# Reshaping a minibinder against a DNA alkylation repair protein

A tryptophan near the start of a target helix marks this site, a mostly helical surface where aromatic and aliphatic side chains lie among positive charges. The target is a DNA alkylation repair protein from Rhodobacterales, or possibly one domain of it, and the binder has 93 residues.

Target sequence: MVEGWVSAPHLWTRRAALVMTLPWTRQNFPRPAELAVRDRVLGWCATLAPDRDWFIQKAVAWWVRDLSRHDPARARQFLADHGETLKPFARKEAARHLTT

Starting binder: SSYVSARQMRRAMYELLDEMEKDHPEIARFRRRALRNFGYSEEDLEDYFEYFLTAVFAFIENNPDVSEKHRKLAKKFLRLFKAFRKSLKEFNQ

The predicted pose of the binder on its target:
């Protein structure tokens, strides 16, 4: 796990914390350890949601979008809690596979 | 005038990765991870290029000895990705 990268001074290192953990969105029947990783990364997404850079916004959106295909309720919860902090394009992308 | 195709993007990406691997053999792991984690499909194409973009630029940020030649190739790849995204949006309208 790329610990500490979410607070790094460099854009691409912060984005990499999200992009390199995308495989943890894909378990349909996640074990407790995999759920703990999801919780940790969603915490990083929440930390990064205020970042106005396009690539950071897109990385948050990407993670939530991919999660929504495997755990839509958790993705909806993230958007309920943090969606207003995301730029409009990122919020739309994060919700791409969600209905209503 | 700034249209960029998926073929042009792939060419630029592999040129960059092949060149960087000559000095930095650990770059090869980005290709292995991409194969394990992402399929090659039109639905995931933008995400596929974004994975390599992120991996390469994060590598550069953490490896100050990356040559100016390679930094220039990475910047070219970023410019092409931005144009590719614009082309993709126009095509899908």
């Amino acid at each position: 796990m790329v610990e500490g990268w979410v607070s790094a001074p460099h854009l691409w290192t912060r984005r990499a914390a999200l992009v390199m953990t995308l495989p943890w969105t894909r378990q349909n029947f996640p074990r407790p350890a995999e759920l703990a990783v999801r919780d940790r990364v969603l915490g990083w997404c929440a930390t990064l949601a205020p970042d106005r850079d396009w690539f950071i916004q897109k990385a948050v959106a990407w993670w939530v979008r991919d999660l929504s295909r495997h755990d839509p309720a958790r993705a909806r919860q993230f958007l309920a809690d943090h969606g207003e902090t995301l730029k409009p394009f990122a919020r739309k992308e994060a919700a791409r596979h969600l209905t209503t | 005038s700034s249209y960029v195709s998926a073929r042009q993007m792939r060419r630029a990406m592999y040129e960059l990765l092949d060149e960087m691997e000559k000095d930095h053999p650990e770059i090869a792991r980005f290709r292995r991870r991409a194969l394990r984690n992402f399929g090659y499909s039109e639905e995931d194409l933008e995400d596929y290029f974004e994975y390599f973009l992120t991996a390469v630029f994060a590598f550069i940020e953490n490896n100050p000895d990356v040559s100016e030649k390679h930094r220039k190739l990475a910047k070219k790849f970023l410019r092409l990705f931005k144009a590719f995204r614009k082309s993709l949006k126009e095509f899908n309208q």

All structures and outcomes here are computed, with each effect drawn from comparing modelled interfaces and none measured. A script chooses the swaps, which are always in the binder. Each mutant is built on and compared with the reference, the best design so far.

## 1. Asp47Ala/Phe57Ile/Ala58Val

Asp47 forms salt bridges with the target's Lys58 and Arg65 and lies against its Trp62. Phe57 and Ala58 both touch that landmark tryptophan, Trp12.

This mutant is predicted to bind far less tightly than the reference. It cannot be placed reliably on the target, so its contacts are unknown. Losing the charge at 47 and adding β-branched residues to a helix are both plausible costs.

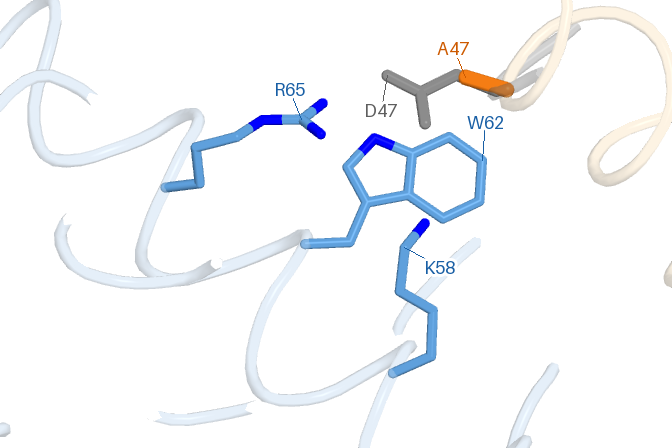
Asp47Ala overlaid on the reference pose near target Lys58, Trp62 and Arg65, with the old side chain gray, the new one orange and target residues blue. Dashes in these pictures mark polar contacts in a single prediction; a bond that most other predictions lack is treated as absent in the text.

## 2. Glu50Asp/Tyr51Ala/Glu61Asn

Glu50 pairs with the target's Arg15 and Lys58, and Tyr51 covers its Met20. Glu61 rests on target His10 and Trp12 and hydrogen-bonds to the Trp12 and Thr13 backbone and the Thr13 side chain.

Once these swaps are made, the modelled interaction is severely undermined. Asp50 keeps the salt bridges, but Ala51 leaves Met20 and Asn61 loses the backbone bonds. Binder residues 37, 38 and 58 also lose contacts. Shortening 51 or 61 may loosen the whole fit.

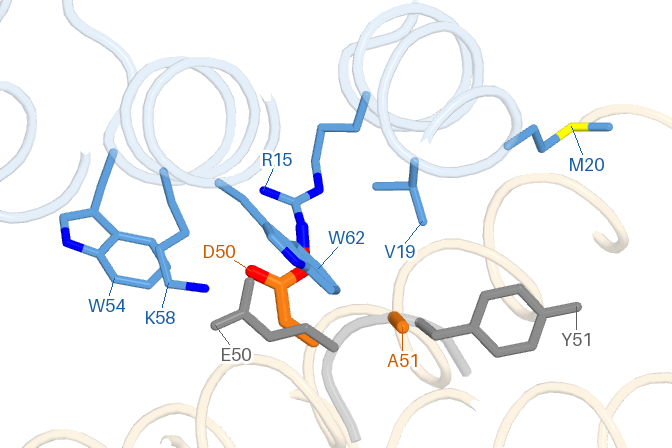
Glu50Asp and Tyr51Ala with target Arg15, Val19, Met20, Lys58 and Trp62.

## 3. Arg85Gly

Arg85, in the binder's fourth helix, lies against the target's Trp54.

Predicted binding after this swap is much weaker. Glycine makes no lasting contact, and a new one between binder Tyr51 and target Val19 does not compensate. Trp54 probably needs a side chain over it, and glycine may also destabilize the helix.

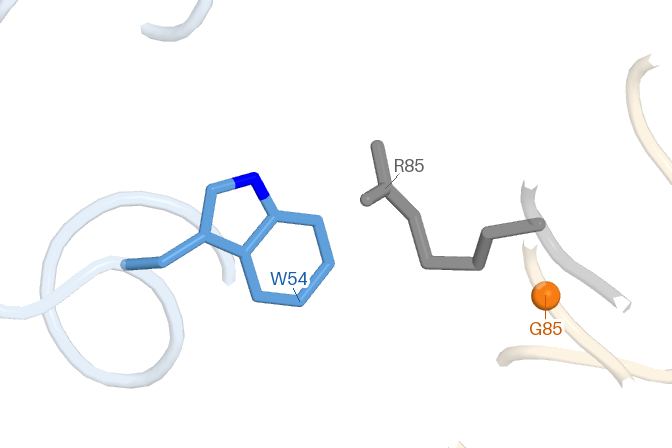
Arg85Gly beside target Trp54.

## 4. Asn37Ser/Phe38Met/Phe57Ala/Ala58Leu

The backbone of Asn37 hydrogen-bonds to target Arg26, Phe38 touches target Trp62, and Phe57 and Ala58 flank target Trp12.

The mutant is expected to be a far looser binder, and the model finds no dependable arrangement for the complex. Leucine may be too large for position 58, though any of these swaps could contribute.

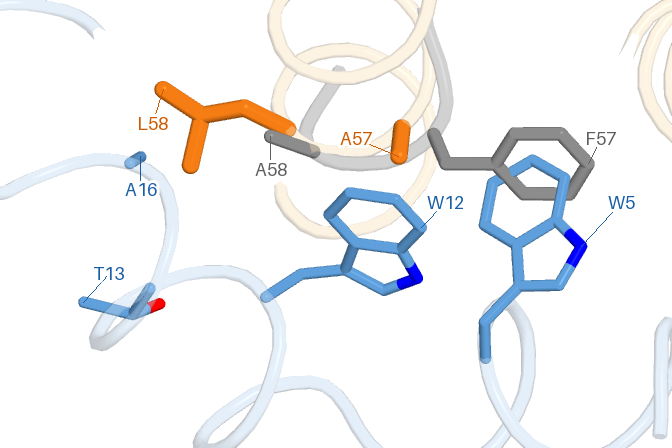
Ala58Leu and Phe57Ala near target Trp5, Trp12, Thr13 and Ala16.

## 5. Glu50Asp

Besides its salt bridges to target Arg15 and Lys58, Glu50 presses against Lys58 and Trp62.

Evaluated alone, this swap gives a tighter predicted binder, which becomes the reference. Asp50 retains the salt bridges and the Trp62 contact but stops pressing on Lys58, while binder Phe38 slips off Trp62. These contacts do not explain the gain, though a shorter acid may pair with less loss of freedom. Mutant 2 therefore probably suffered from its other swaps.

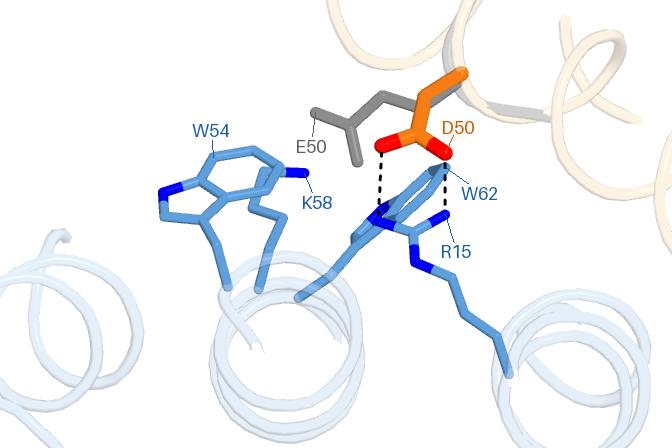
Glu50Asp among target Arg15, Trp54, Lys58 and Trp62.

## 6. Arg33Glu/Ala58Val/Leu78Glu/Phe81Leu

Arg33 grazes target Met20. Ala58 and Leu78 touch target Trp12, and Leu78 and Phe81 touch target Phe55.

This mutant is predicted to bind far less tightly. Glu33 and Leu81 make no stable contact, Val58 only brushes the Trp12 region, and Glu78 puts a charge against aromatic rings. Binder Asn62 also loses its bond to target Thr13. Every enlargement of 58 so far accompanies a large loss, suggesting limited room, but always alongside other swaps.

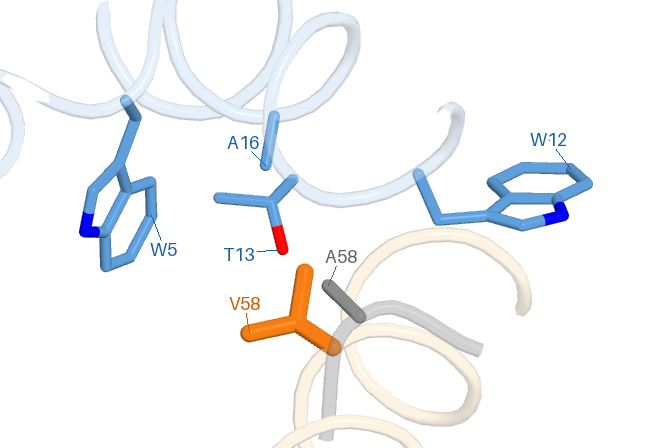
Ala58Val with target Trp5, Trp12, Thr13 and Ala16.

## 7. Glu46Leu/Asn62Ser/Leu78Glu

Glu46 lightly touches target Trp54 and Lys58, Asn62 hydrogen-bonds to target Thr13, and Leu78 spans target Trp12 and Phe55.

With these swaps, the computed interaction is greatly weakened. Leu46 settles against Lys58, but Ser62 loses Thr13, Glu78 scarcely reaches Trp12, and the binder's backbone bond to target Arg26 disappears. A carboxylate is costly to strip of water, so it probably suits this aromatic patch poorly.

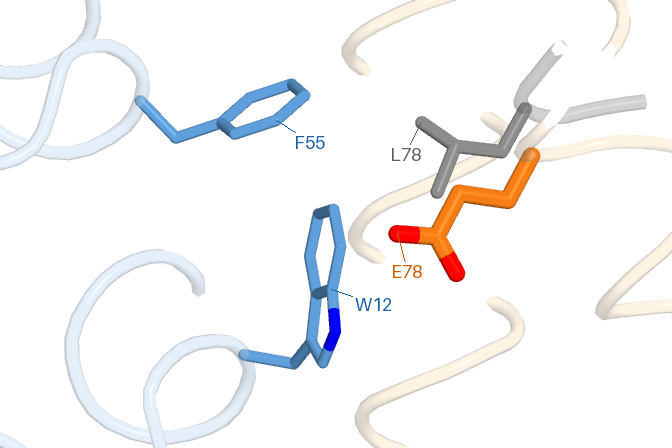
Leu78Glu beside target Trp12 and Phe55.

## 8. Asn37Val/Asp47Gln/Tyr51Phe

Asn37 bonds through its backbone to target Arg26, Asp47 pairs with target Lys58 and Arg65, and Tyr51 covers target Met20.

Binding is predicted to be much weaker. Val37 keeps the backbone bond and adds target Leu22, while Phe51 covers Val19 and Met20. Gln47, however, trades salt bridges for hydrogen bonds to Trp62 and Arg65, and binder Asp50 loses its bridge to Lys58. The lost charge pairing is the likeliest cause.

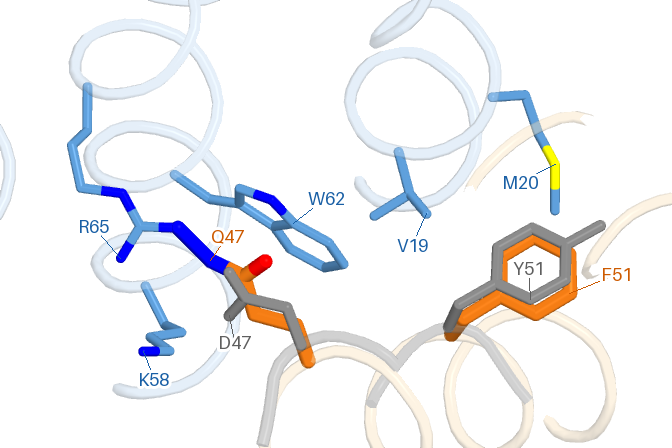
Asp47Gln and Tyr51Phe with target Val19, Met20, Lys58, Trp62 and Arg65.

## 9. Phe30His/Arg33Thr/Lys82Leu/Arg85Leu

Phe30 has no regular target contact, and Arg33 grazes target Met20. Lys82 and Arg85 lie on target Phe55 and Trp54, respectively.

The mutant is likely tighter in the model, and its swaps all enter the reference. The leucines keep the aromatic partners, while His30 and Thr33 stay clear of the target. Binder Phe38 gains target Leu22 and Trp62, Glu46 takes over the Lys58 bridge from Asp47, and Leu53 and Phe81 leave target Phe55. Leucine may cover the rings without bringing positive charge to a basic site, but no swap is isolated.

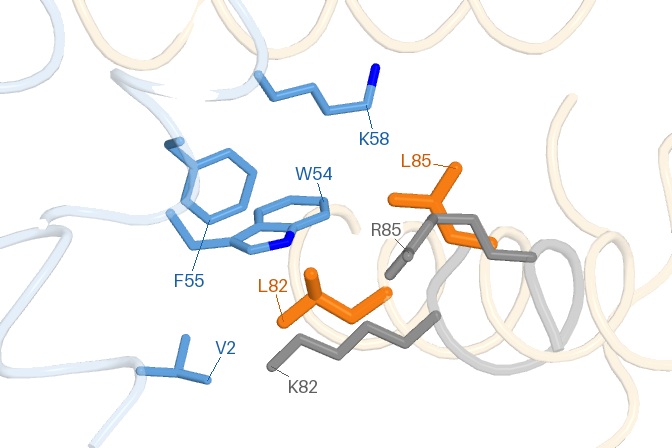
Arg85Leu and Lys82Leu near target Trp54, Phe55 and Lys58.

## 10. Leu17Thr/Asn37Leu/Phe38Tyr

Leu17 does not engage the target. Asn37 has its backbone bond to target Arg26, and Phe38 now touches target Leu22, Arg26 and Trp62.

This combination yields a tighter predicted binder and becomes the reference. Leu37 keeps the backbone bond and nestles against target Pro23 and Arg26. Tyr38 hydrogen-bonds to target Trp62 and Asp66, while binder Asp47 gives up a hydrogen bond to Trp62. Thr17 makes no contact, and binder Ala55 now reaches target Met20. Added nonpolar contact and a well-placed hydroxyl plausibly share the gain.

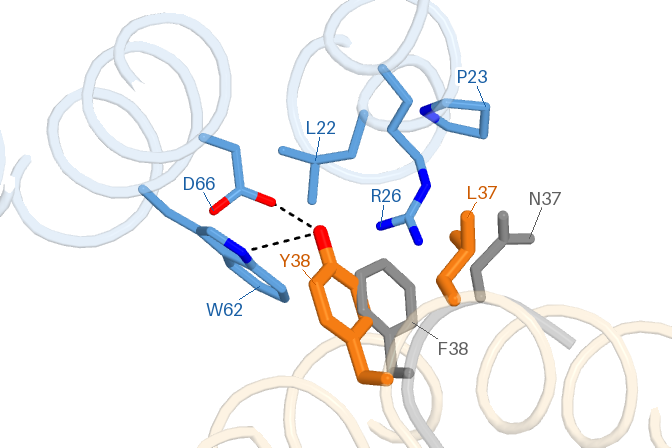
Phe38Tyr and Asn37Leu with target Leu22, Pro23, Arg26, Trp62 and Asp66.

## 11. Gln8Glu/Arg29Lys/Phe57Lys

Gln8 and Arg29 have no lasting target contacts, while Phe57 touches target Trp12.

This mutant is predicted to bind about as tightly as the reference, which stays unchanged. Glu8 and Lys29 remain out of contact. Lys57 still lies against Trp12, so its methylene chain may stand in for the ring.

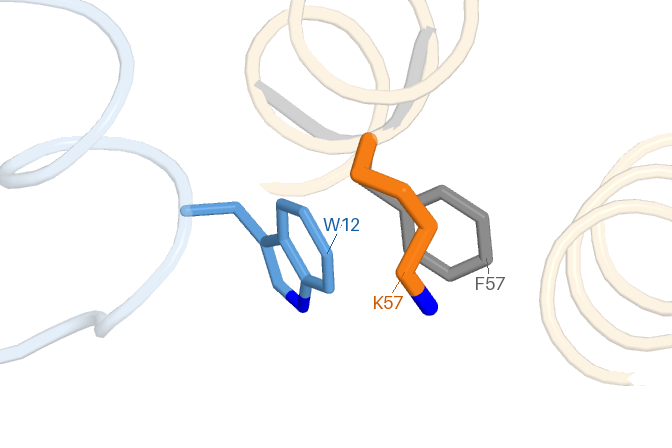
Phe57Lys beside target Trp12.

## 12. Leu37Gln/Asp47Ser/Glu61Pro

Leu37 contacts target Pro23 and Arg26. Asp47 pairs with target Arg65, despite sitting near the like-charged Asp66, and Glu61 bonds to target Trp12 and Thr13.

Once these swaps are in, the predicted interaction is badly undermined, and no trustworthy placement emerges. Serine cannot form the salt bridge, and proline lacks the carboxylate and tends to break helices. Either could be responsible, as could the polar residue at 37.

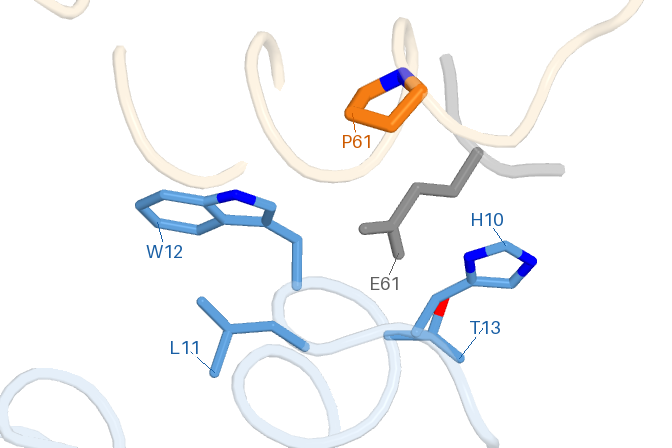
Glu61Pro overlaid on the reference pose near target His10, Leu11, Trp12 and Thr13.

## 13. Leu37Tyr/Tyr51Ile/Ala55Leu/Leu82Lys

On the target, Leu37 touches Pro23 and Arg26, Tyr51 spans Val19, Met20 and Trp62, Ala55 meets Met20, and Leu82 meets Phe55.

Modelled binding after these swaps is weaker. Tyr37 shifts onto Met20 and Pro23, Ile51 leaves Met20, and Leu55 and Lys82 keep their partners. Binder Tyr38 loses its packing against Trp62 and its bond to Asp66. Rearrangement around Met20 may have displaced it.

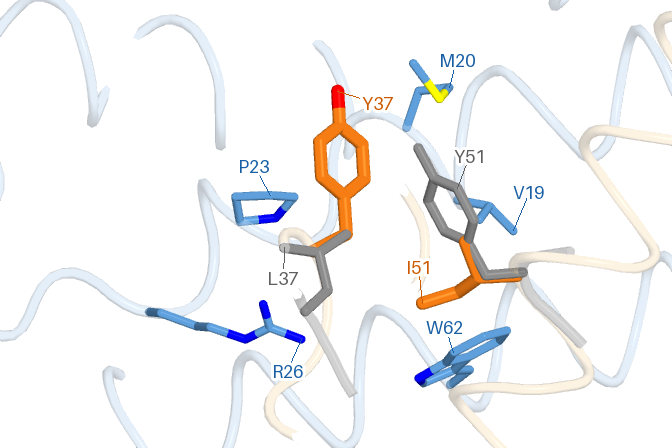
Leu37Tyr and Tyr51Ile, with the old binder overlaid on the new pose, near target Val19, Met20, Pro23, Arg26 and Trp62.

## 14. Phe57Lys

This swap now appears alone, at a position that touches target Trp12.

The mutant is likely on par with the reference in predicted affinity, and is not kept. Lysine again preserves the contact, indicating that position 57 does not require an aromatic ring.

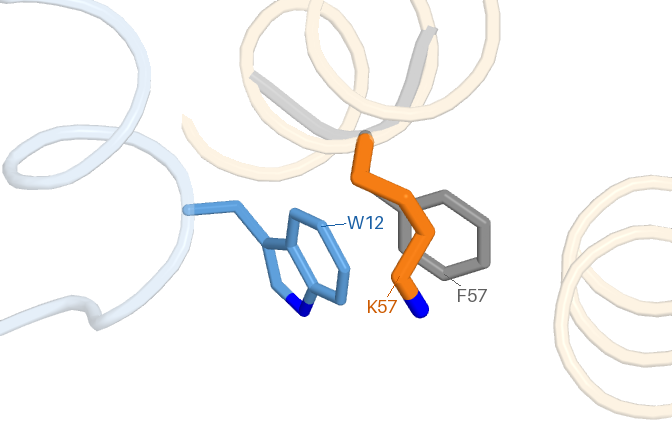
Phe57Lys with target Trp12.

## 15. His24Tyr

His24 sits in a binder loop without steady contact with the target.

The result is a binder computed to be about as tight as the reference, which stands. Tyr24 is also clear of the interface, presumably explaining the lack of effect.

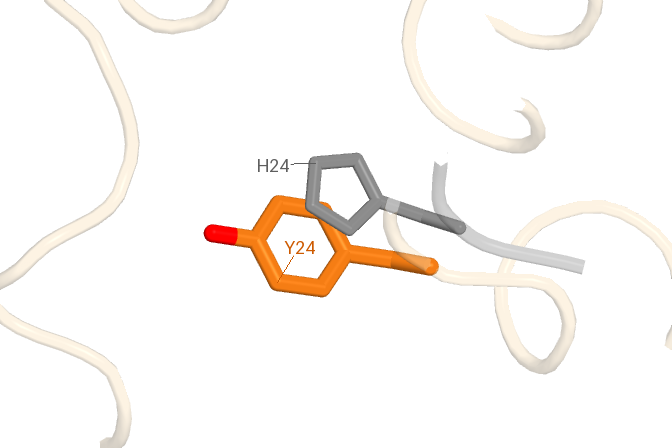
His24Tyr, with no target residue close enough to draw.

## 16. Phe81Tyr

Phe81 originally touched target Phe55 but has no stable contact in the reference.

This mutant is predicted to bind about as tightly, and the swap is not carried forward. Tyr81 gains a hydrogen bond to target Lys58. That lysine already pairs with binder Glu46 and Asp50, so another partner may add little.

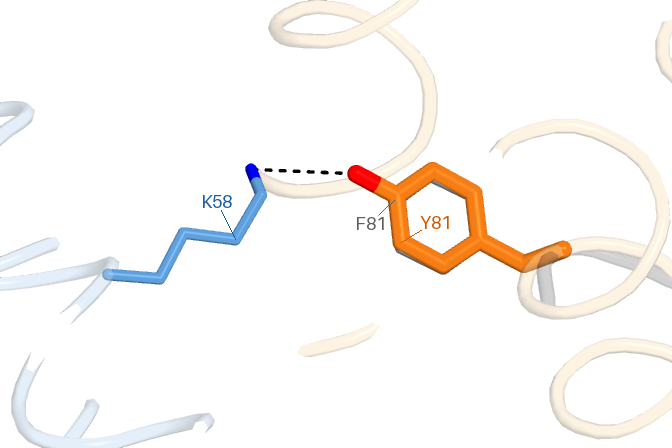
Phe81Tyr beside target Lys58.

## 17. Tyr38Asp/Glu46Lys/Ala55Ile/Glu61Phe

Tyr38 bonds to target Trp62 and Asp66, and Glu46 pairs with target Lys58. Ala55 touches target Met20, and Glu61 bonds to target Trp12 and Thr13.

With these swaps, the modelled interaction is sharply weakened. Asp38 falls out of contact, Lys46 loses the bridge, and binder Leu37 releases target Arg26. Ile55 keeps Met20, while Phe61 touches His10 and Trp12 but cannot make the hydrogen bonds. Binder Asp47 regains Lys58, apparently too little to offset so many losses.

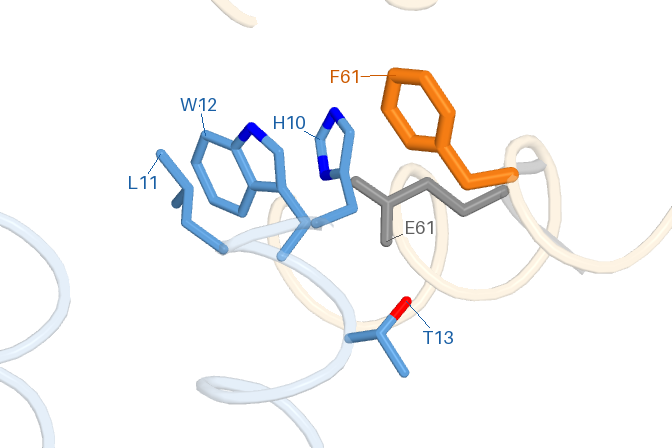
Glu61Phe with target His10, Leu11, Trp12 and Thr13.

## 18. Leu45Met/Ala55Val/Phe57Lys

Leu45 has no regular target contact, Ala55 touches target Met20, and Phe57 touches target Trp12.

Predicted binding is about the same, so the reference stays. Met45 makes no contact, and Val55 and Lys57 keep their partners. Position 55 seems to accept a little extra bulk without benefit.

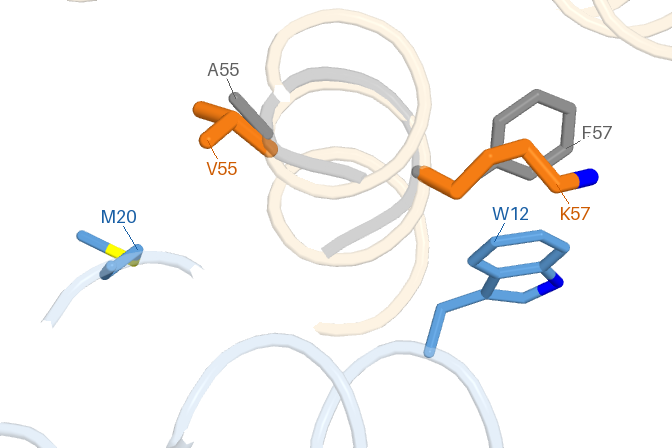
Phe57Lys and Ala55Val with target Trp12 and Met20.

## 19. Glu46Ile/Tyr51Val/Leu78Phe/Leu82Tyr

Glu46 pairs with target Lys58, and Tyr51 covers target Val19, Met20 and Trp62. Leu78 touches target Trp12, and Leu82 touches target Phe55.

The mutant is expected to be a much looser binder and is set aside. Phe78 spreads across target Val2, Trp5, Val6, Trp12 and Phe55, and Tyr82 moves onto Val2 and Trp5. Meanwhile Ile46 loses the salt bridge and Val51 leaves Met20. Extra contact at the edge may not repay these central losses, or the larger rings may themselves strain the fit.

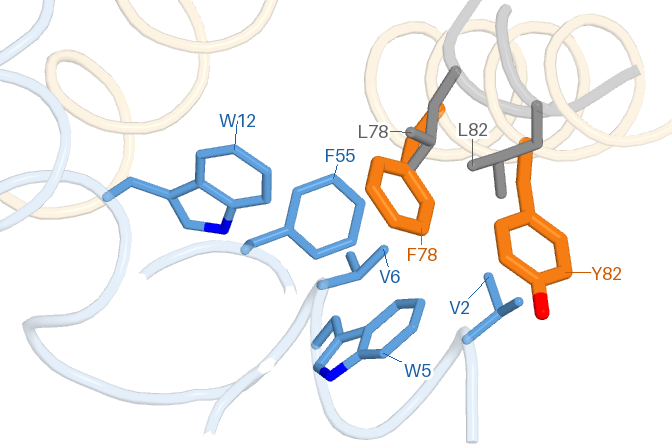
Leu78Phe and Leu82Tyr with target Val2, Trp5, Val6, Trp12 and Phe55.

## What this target wants from a binder

The best design is mutant 10, which has a confidently modelled interface and is predicted to bind far more tightly than the start. It carries Leu17Thr/Phe30His/Arg33Thr/Asn37Leu/Phe38Tyr/Glu50Asp/Lys82Leu/Arg85Leu.

Final binder: SSYVSARQMRRAMYELTDEMEKDHPEIARHRRTALRLYGYSEEDLEDYFDYFLTAVFAFIENNPDVSEKHRKLAKKFLRLFLAFLKSLKEFNQ

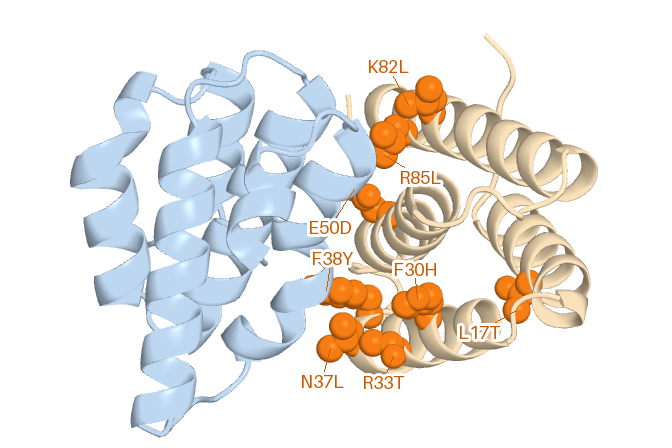
The whole final complex, with the target pale blue, the binder pale orange and side chains that differ from the start as orange spheres.

The predictions favor acids at binder positions 46, 47 and 50, facing the target's Arg15, Lys58 and Arg65. Aspartate at 50 is the only improvement isolated by a single swap. Further along this helix, they favor Glu61 and Asn62 as hydrogen-bond partners for the target's Trp12 and Thr13 region, and a large ring at 51 over its Val19 and Met20. Binder Leu53 and Thr54 also sit in the interface but are never varied.

On the flanks, the predictions favor Leu37 against target Pro23 and Arg26, and Tyr38 reaching target Trp62 and Asp66. Leucines at 78, 82 and 85 cover target Trp12, Phe55 and Trp54. Binder positions 24, 55, 57 and 81 tolerate some change without predicted gain.

Glycine at 85 is the clearest thing to avoid. The predictions also disfavor removing the acids at 46, 47 or 61, shrinking 51, enlarging 58 and placing an acid at 38 or 78, although these warnings rest on combined swaps.